Client: How does a binder grip a site where oily helical side chains sit beside a loop bearing both hydrophobic groups and a positive charge? The target is a DinB-like domain-containing protein from Reichenbachiella.

Target sequence: MKRSELLQALTADTLQIIEEVKVFEAYEEEVLTRRSNPNKWSVVECLEHLNIADAHYLLLFDQKLPNGLVSEEVEYKSSWVGSYFVKSMKPRTDGTIPSPMRTLRKFDPEVVVHQDTLSKFLEDQHELLRYLEMCHSLDLKRIKIPSAIGRIVTFRLGDALRFLVAHNQRHVIQAKNVLRELGV

Starting minibinder: SRFERGVRRIRRGLREARRELRDFERAIRRGDHRRAKRAYRAAQRTMRRVIRGLDNLPGKEEHLEIAERLMRELEYLAMLQQYYYERYNVRNL

Here is the predicted structure of the unmutated complex.
């Protein structure tokens, strides 16, 4: 696929995520912190999970992209392993979520209710848009990003971007499902 | 076949990585941080080899079920290794 087409699609997806999460701002904090059942995350817990994962990638982007390897190459090709992880993150075409990717956060954390979880997520999405713009001149294959899944899994930059956006889509859908289950 | 030999090689690597992570956990329990760090690094090298083996495995398109099962095993070990890295502050061992 063309580098520019990939980055434009990821930019459009990120803009859509921003619009969907802004809708959550209209809900009462009590609703956003409520679990639909004890074994499912609340809206805020979904977004906090995303904030933790996104912080990993944004930190690496800050370290690697401003002076990253430049390329005039038009085409981008994913690795097979990279594509496996991206595919396992993406929501299905019917809107269902495929088999969950495990998280290492197995403990049920004490719910910390912060009004800034949503604003932090939105801030970070705007920062991601900035990095997506930088990537138009960068080598999406040769720049390597250790994954949040495990440092041993190292993505090509293009696959890390694809994974990050797919992961955001997944948990935003999960958060929307929580609101639906609560009757709101 | 080349696919079957590749799969056996990858499975051996996965077993080896699993053993190395068990060695890490045992060393941590004993307070042997030098051995723990060695076992962690060995698991890292073994899993990187498995990843290369999976990327280069011939016939994945005709045997997706097997290839994806191997990937799920790798994914589990990678997540376990990351859990150990954070919980035991492996950077500072």
């Amino acid at each position: 696929m063309k580098r520019s087409e990939l980055l434009q699609a990821l930019t459009a997806d990120t803009l859509q995520i921003i619009e969907e999460v802004k809708v959550f701002e209209a809900y009462e904090e009590e609703v956003l912190t409520r679990r639909s059942n004890p074994n499912k995350w609340s809206v805020v817990e979904c977004l906090e999970h995303l904030n933790i994962a996104d912080a990993h990638y944004l930190l690496l982007f800050d370290q690697k992209l401003p002076n990253g390897l430049v390329s005039e190459e038009v085409e981008y090709k994913s690795s097979w392993v990279g594509s496996y992880f991206v595919k396992s993150m993406k929501p299905r075409t019917d809107g269902t979520i495929p088999s969950p990717m495990r998280t290492l956060r197995k403990f049920d954390p004490e719910v910390v209710v912060h009004q800034d979880t949503l604003s932090k997520f939105l801030e970070d999405q705007h920062e991601l848009l900035r990095y997506l713009e930088m990537c138009h001149s960068l080598d999406l294959k040769r720049i390597k990003i250790p994954s949040a899944i495990g440092r041993i899994v190292t993505f090509r930059l293009g696959d890390a971007l694809r994974f990050l956006v797919a992961h955001n889509q997944r948990h935003v859908i999960q958060a929307k499902n929580v609101l639906r289950e609560l009757g709101v | 076949s080349r696919f079957e030999r590749g799969v056996r090689r990858i499975r051996r690597g996965l077993r080896e990585a699993r053993r190395e992570l068990r060695d890490f956990e045992r060393a941590i329990r004993r307070g042997d941080h030098r051995r723990a760090k060695r076992a962690y690094r060995a698991a890292q090298r073994t899993m990187r080899r498995v990843i290369r083996g999976l990327d280069n495995l011939p016939g994945k398109e005709e045997h997706l079920e097997i290839a994806e099962r191997l990937m799920r095993e790798l994914e589990y070990l990678a997540m376990l290794q990351q859990y150990y890295y954070e919980r035991y502050n492996v950077r500072n061992l």

Consultant: It has to cover the nonpolar surface while finding partners for any polar groups it buries. Here the binder's second and third helices face the target's helical Trp80, Val81, Tyr84, Phe85 and Leu104, and its loop from Ile149 to Val153. All structures and outcomes here are computed, with no experimental confirmation. Each step modifies the best design so far, the parent sequence.

Client: Binder Glu75, in the third helix, rests against target Phe85. What does Glu75Leu do?

Consultant: It is predicted to be harmless, but brings no gain and is not kept. Leucine still meets Phe85, and binder Ala78 picks up target Ile152. Glutamate's methylene groups may already supply enough packing.

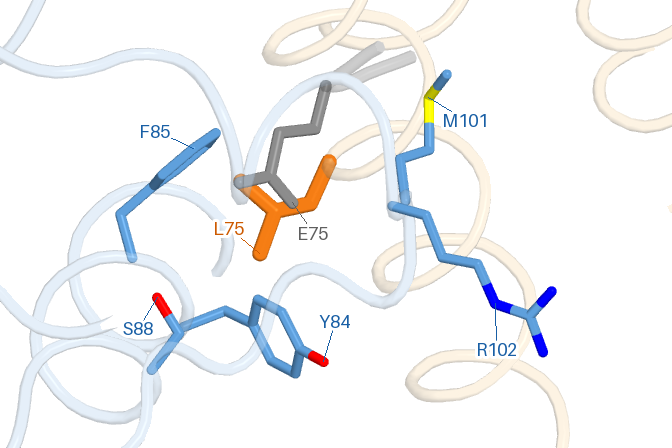
Glu75Leu near target Tyr84 and Phe85, with the old side chain gray, the new one orange and target residues blue. The close-ups each come from a single predicted structure, whose polar contacts are dashed; the description keeps to bonds found in a majority of the models.

Client: What about Met71Val with Ala78Ile? On that same helix, Met71 spans target Trp80, Val81, Tyr84 and Phe85, while Ala78 only grazes the target loop.

Consultant: The pair ranks about level, so the parent sequence stays. Val71 retains only Trp80 and Tyr84, whereas Ile78 reaches target Ile152 and Val153. A loss at one position may cancel a gain at the other.

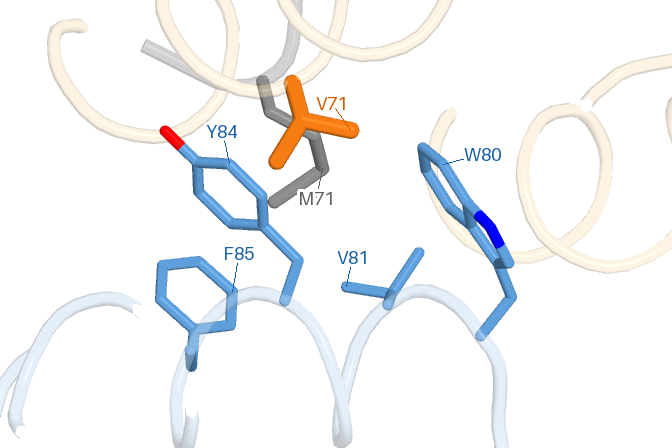
Met71Val beside target Trp80, Val81, Tyr84 and Phe85.

Client: And Leu64Val, where the third-helix leucine just brushes target Trp80?

Consultant: It is predicted to be tolerated, and is not carried forward. Val64 has no lasting target contact, suggesting a peripheral position. A salt bridge appears between binder Glu86 and target Lys106, without evident benefit.

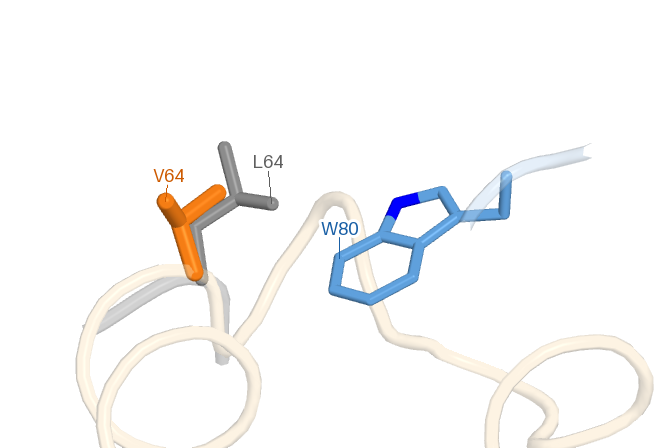
Leu64Val and target Trp80.

Client: In the second helix, Asp55 hydrogen-bonds to the backbone of target Trp80 and Val81. How does Asp55His fare?

Consultant: It is predicted to diminish binding and is dropped. The binder cannot be placed reliably. A small carboxylate suits exposed backbone NH groups at the start of a helix, and a bulkier, mostly neutral histidine is probably a poor replacement.

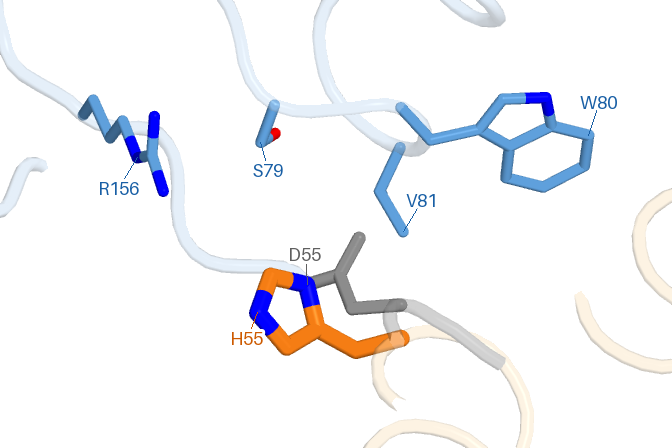
Asp55His near target Ser79, Trp80 and Val81.

Client: Arg48, in the second helix, leans on target Ile152, and Glu75 on target Phe85. What follows from Arg48Ile plus Glu75Gly?

Consultant: The ranking hardly moves, and neither is kept. Ile48 still meets Ile152, though binder Ile51 loses it, and Gly75 scarcely reaches the target. Neither original side chain appears essential.

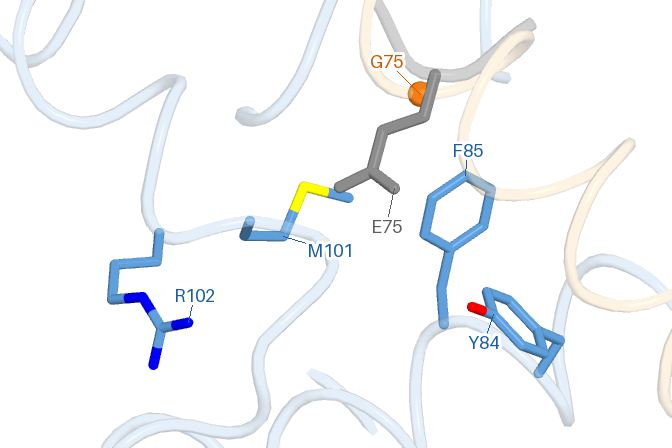
Glu75Gly near target Tyr84 and Phe85.

Client: Leu54, also in the second helix, lies at the fringe of target Trp80 and Val81. What about Leu54Arg?

Consultant: It is predicted to be severely damaging and is discarded. No dependable bound structure emerges, but a long, charged side chain may be costly to accommodate beside those oily residues. Light contact does not guarantee freedom to substitute.

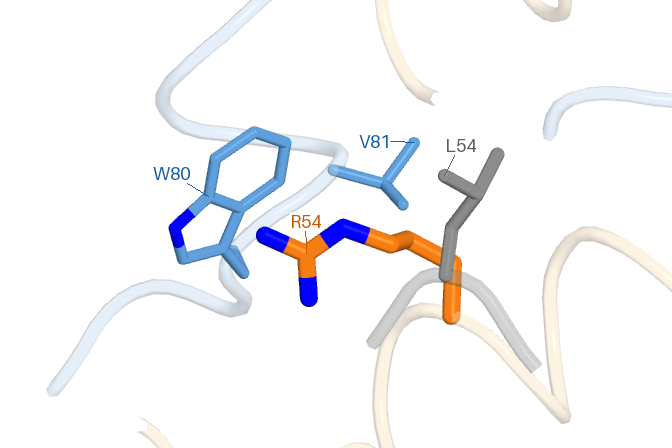
Leu54Arg beside target Trp80 and Val81.

Client: Binder Tyr85, in the third helix, lies against target Arg151. Does Tyr85Trp change anything?

Consultant: It is predicted to be harmless, no more, so tyrosine stays. Tryptophan keeps that contact, and binder Ala78 gains target Ile152. Either ring presumably offers arginine an adequate flat face.

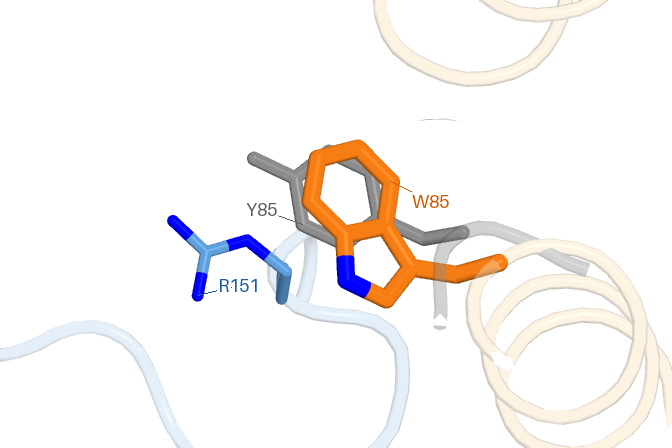
Tyr85Trp and target Arg151.

Client: The next step pairs Gln44Glu with Leu64Gln. Gln44, in the second helix, touches target Ile152, and Leu64 skims target Trp80.

Consultant: Together they are expected to enhance affinity, and both enter the parent sequence. Glu44 stays on Ile152, Gln64 has no stable target contact, and binder Glu68 gains Trp80. Those contacts do not clearly explain the gain, although a negative charge near target Arg151 could help.

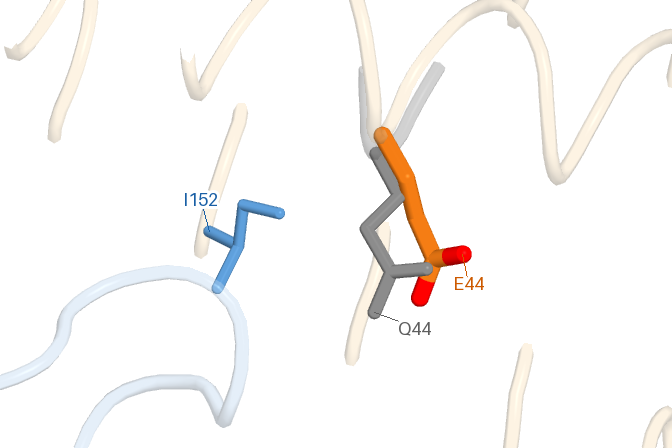
Gln44Glu and target Ile152.

Client: What of Lys60Ser with Met71Phe? Lys60, in a binder loop, touches target Trp80, and Met71 sits among target Trp80, Val81, Tyr84 and Phe85.

Consultant: This variant ranks far worse and is rejected. Its position on the target is uncertain. A rigid ring may not fit where flexible methionine does, or serine may leave Trp80 uncovered; the step cannot separate the two.

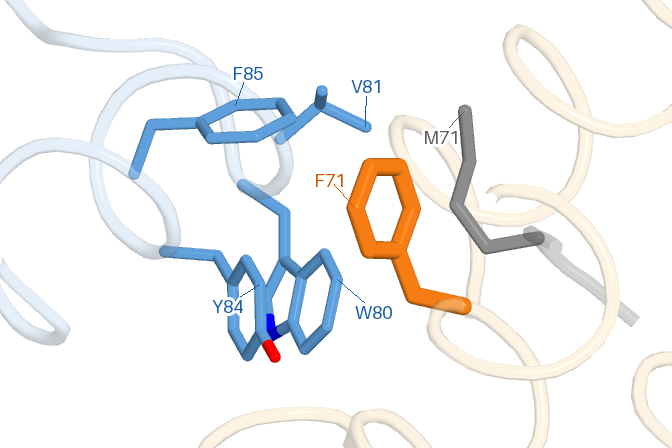
Met71Phe with target Trp80, Val81, Tyr84 and Phe85.

Client: Ala78 makes only glancing contact with target Gly150, Ile152 and Val153. What happens with Ala78Leu alone?

Consultant: It is predicted to boost binding and joins the parent sequence. Leu78 nestles against Ile152 and Val153, while binder Gln81 gains Ile152 and binder Gln82 gains target Leu104. Leucine likely fills hydrophobic space that alanine leaves open. Isoleucine reaches the same loop residues, so Met71Val may mask a benefit in the earlier pair.

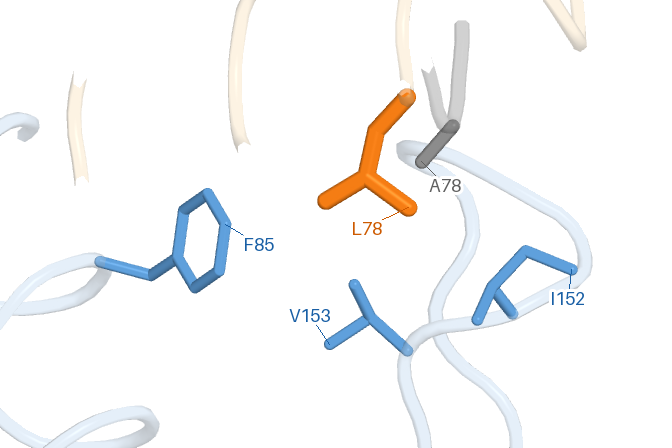
Ala78Leu near target Phe85, Ile152 and Val153.

Client: Gln64 has no regular partner on the target. What if Gln64Leu restores the leucine?

Consultant: The reversal is predicted to be tolerated, with no advantage, so glutamine remains. Leu64 again only grazes target Trp80. This points to Gln44Glu as the useful half of that earlier step.

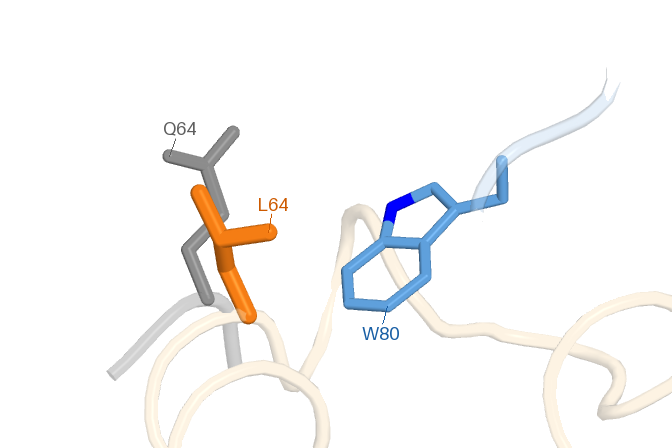
Gln64Leu and target Trp80.

Client: Met47, in the second helix, contacts target Ile152, and Glu68, in the third, contacts target Trp80. How do Met47Leu and Glu68Leu fare?

Consultant: The pair is predicted to be advantageous, and both pass into the parent sequence. Leu47 holds Ile152, Leu68 lies against target Trp80 and Tyr84, and binder Leu54 settles onto target Trp80 and Val81. Leucine plausibly suits those aromatic rings better than a carboxylate does, but neither substitution can be credited alone.

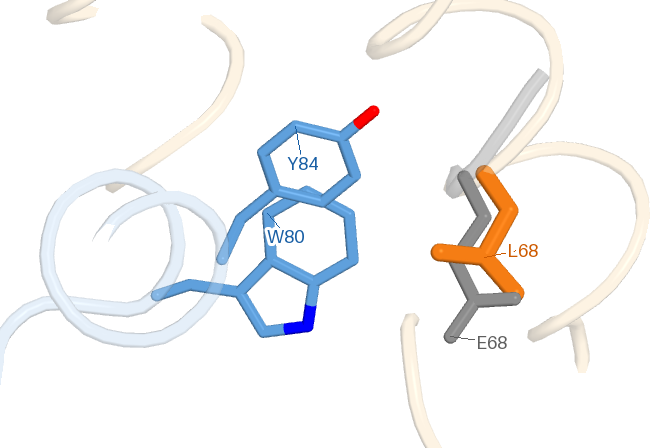
Glu68Leu beside target Trp80 and Tyr84, with the old binder overlaid on the new pose.

Client: Now take Lys60Arg with Leu68His. Both existing residues touch target Trp80, and Leu68 also meets target Tyr84.

Consultant: That is expected to reduce affinity sharply, and is dropped. Both new side chains keep those partners, but binder Leu54 loses target Trp80 and Val81. A guanidinium group or a polar imidazole may unsettle the packing there, though the contacts hardly account for so large a fall.

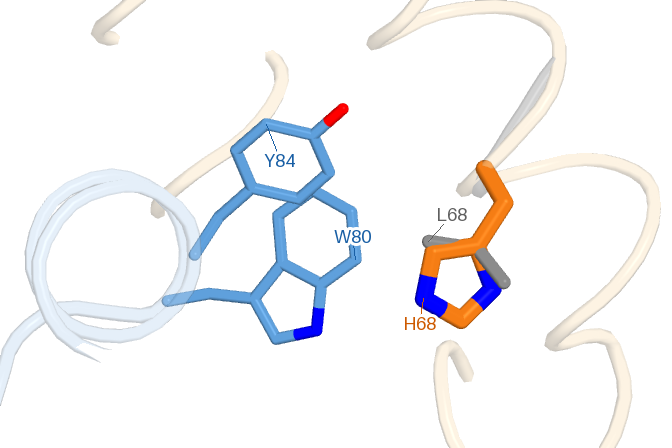
Leu68His beside target Trp80 and Tyr84, with the old binder overlaid on the new pose.

Client: Tyr40, in the second helix, is just within reach of target Arg151. What does Tyr40Asp do?

Consultant: It ranks alongside the parent sequence and is not adopted. Asp40 forms a salt bridge with Arg151, and binder Arg48 hydrogen-bonds to that residue's backbone, but binder Leu54 and Gln81 lose their target contacts. These shifts may cancel, and exposed salt bridges often add little because water competes for both charges.

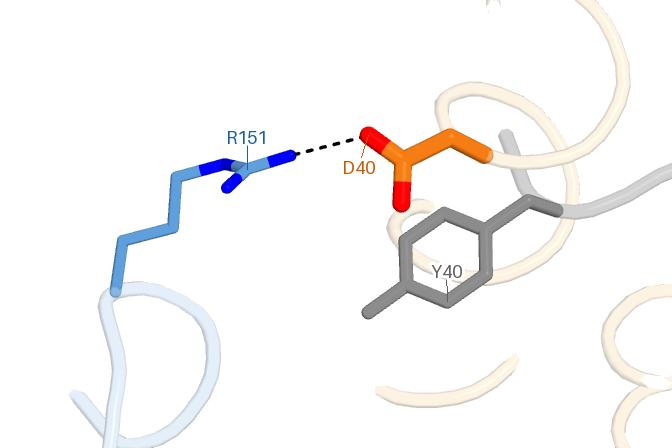
Tyr40Asp and target Arg151.

Client: And Lys60Met with Glu75Pro? Lys60 rests on target Trp80, while Glu75 now touches target Tyr84 and Phe85 and hydrogen-bonds to the tyrosine.

Consultant: The combination is predicted to be very harmful and is set aside. Both positions keep their packing partners, but the hydrogen bond disappears and binder Met71 loses Phe85. Since leucine and glycine are tolerated at 75 in an earlier parent sequence, helix distortion by proline seems likelier than the missing bond. Losing Lys60 may also contribute.

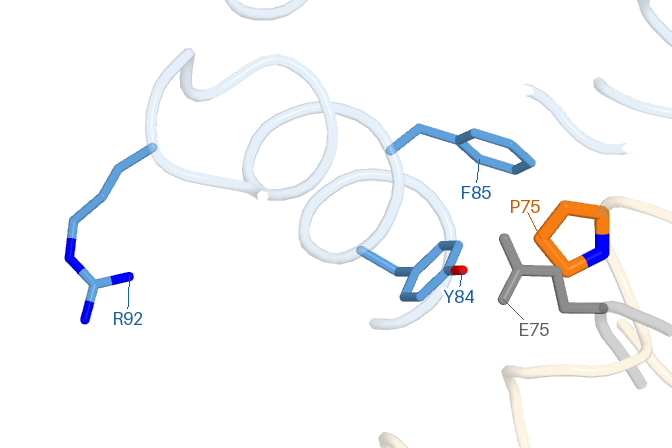
Glu75Pro near target Tyr84, Phe85 and Arg92.

Client: What about Asp55Thr with Ala67Met? Asp55 bonds to the backbone of target Trp80 and Val81, and Ala67, in the third helix, abuts Trp80.

Consultant: They are predicted to diminish binding greatly, and neither is kept. Thr55 loses the hydrogen bonds, Met67 still touches Trp80, and binder Ile51 and Leu54 come away from Val81. As with Asp55His, the missing carboxylate is a likely cause, though methionine could also crowd Trp80.

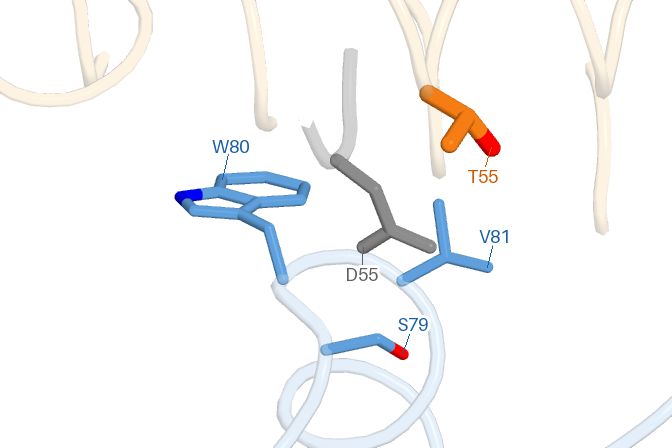
Asp55Thr near target Ser79, Trp80 and Val81.

Client: Suppose Leu68His comes with Gln82Glu. Leu68 covers target Trp80 and Tyr84; Gln82, in the third helix, touches target Gly150 and bonds to the backbone of target Arg151.

Consultant: This pair is predicted to be harmless, leaving the parent sequence unchanged. His68 keeps both rings, and Glu82 adds target Leu104 and a salt bridge to Arg151, while binder Leu54 loses its contacts. That casts suspicion on Lys60Arg in the other step containing His68, unless Glu82 is offsetting a cost of histidine here.

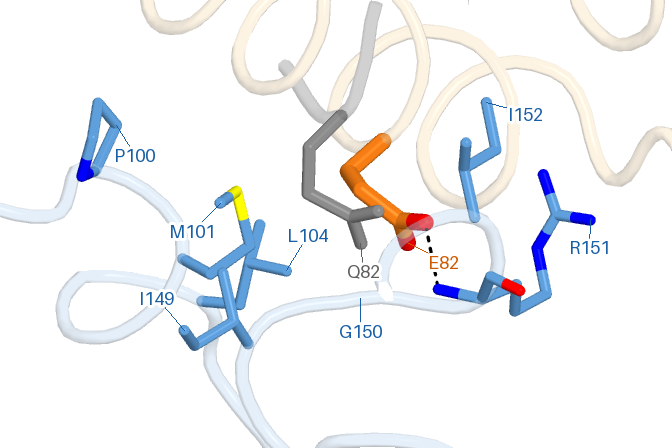
Gln82Glu with target Leu104, Gly150, Arg151 and Ile152.

Client: And Gln82Glu with Ala67Phe, starting from Gln82 on the target loop and Ala67 against target Trp80?

Consultant: That ranks worse and is not retained. Glu82 again forms its salt bridge and Phe67 meets Trp80, but binder Leu54 and Leu68 both lose that tryptophan. The large ring probably displaces its neighbours, though this substitution is never seen alone.

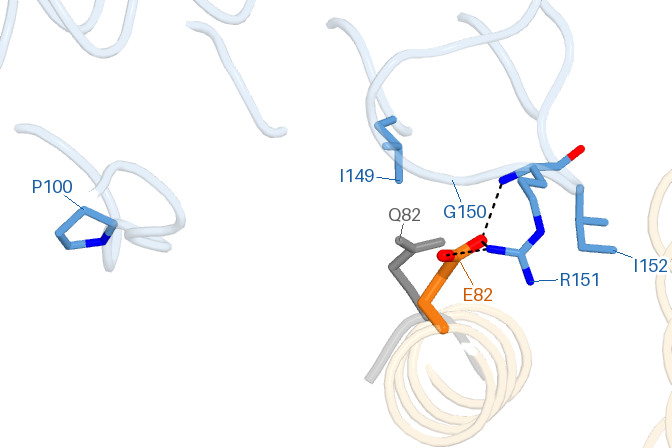
Gln82Glu with target Ile149, Gly150, Arg151 and Ile152.

Client: Which design comes out best overall?

Consultant: The one carrying Gln44Glu, Met47Leu, Leu64Gln, Glu68Leu and Ala78Leu. It ranks far better than the start, and its interface is confidently predicted, including a salt bridge from binder Glu44 to target Arg151.

Final sequence: SRFERGVRRIRRGLREARRELRDFERAIRRGDHRRAKRAYRAAERTLRRVIRGLDNLPGKEEHQEIALRLMRELEYLLMLQQYYYERYNVRNL

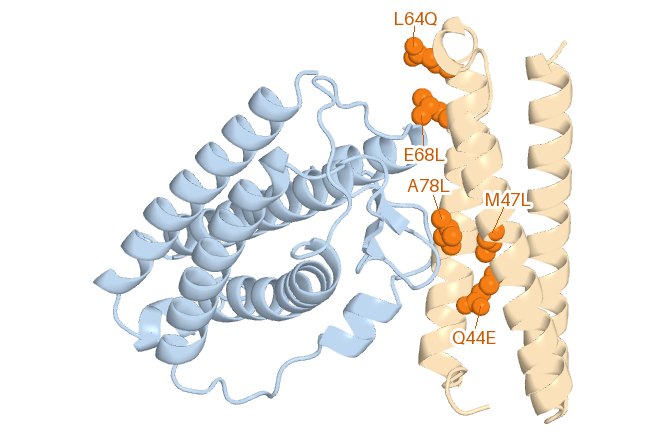
The final complex, with the target pale blue, the binder pale orange and side chains that differ from the start as orange spheres.

Client: So what does this target want from a binder?

Consultant: The predictions favor two hydrophobic patches with polar anchors at their edges. Around target Trp80, Val81, Tyr84 and Phe85, they favor aliphatic binder residues at 51, 54 and 68, a flexible methionine at 71 and a small alanine at 67, with Asp55 bonding to the target backbone. Lys60 looks worth keeping, since every variant replacing it ranks far worse, though always with a second substitution.

At target Ile152 and Val153, they favor leucine at binder position 78, with Leu47 also on Ile152. Binder Glu44, Gln82 and Tyr85 engage target Arg151 through charge, backbone hydrogen bonding and ring packing, respectively. Further salt bridges to that arginine bring no clear predicted gain, and binder positions 64 and 75 allow some variety.

The predictions argue against giving up the carboxylate at 55 or placing arginine at 54. Less certainly, because the evidence comes from pairs, they also disfavor bulk at 67, an aromatic ring at 71 and proline at 75.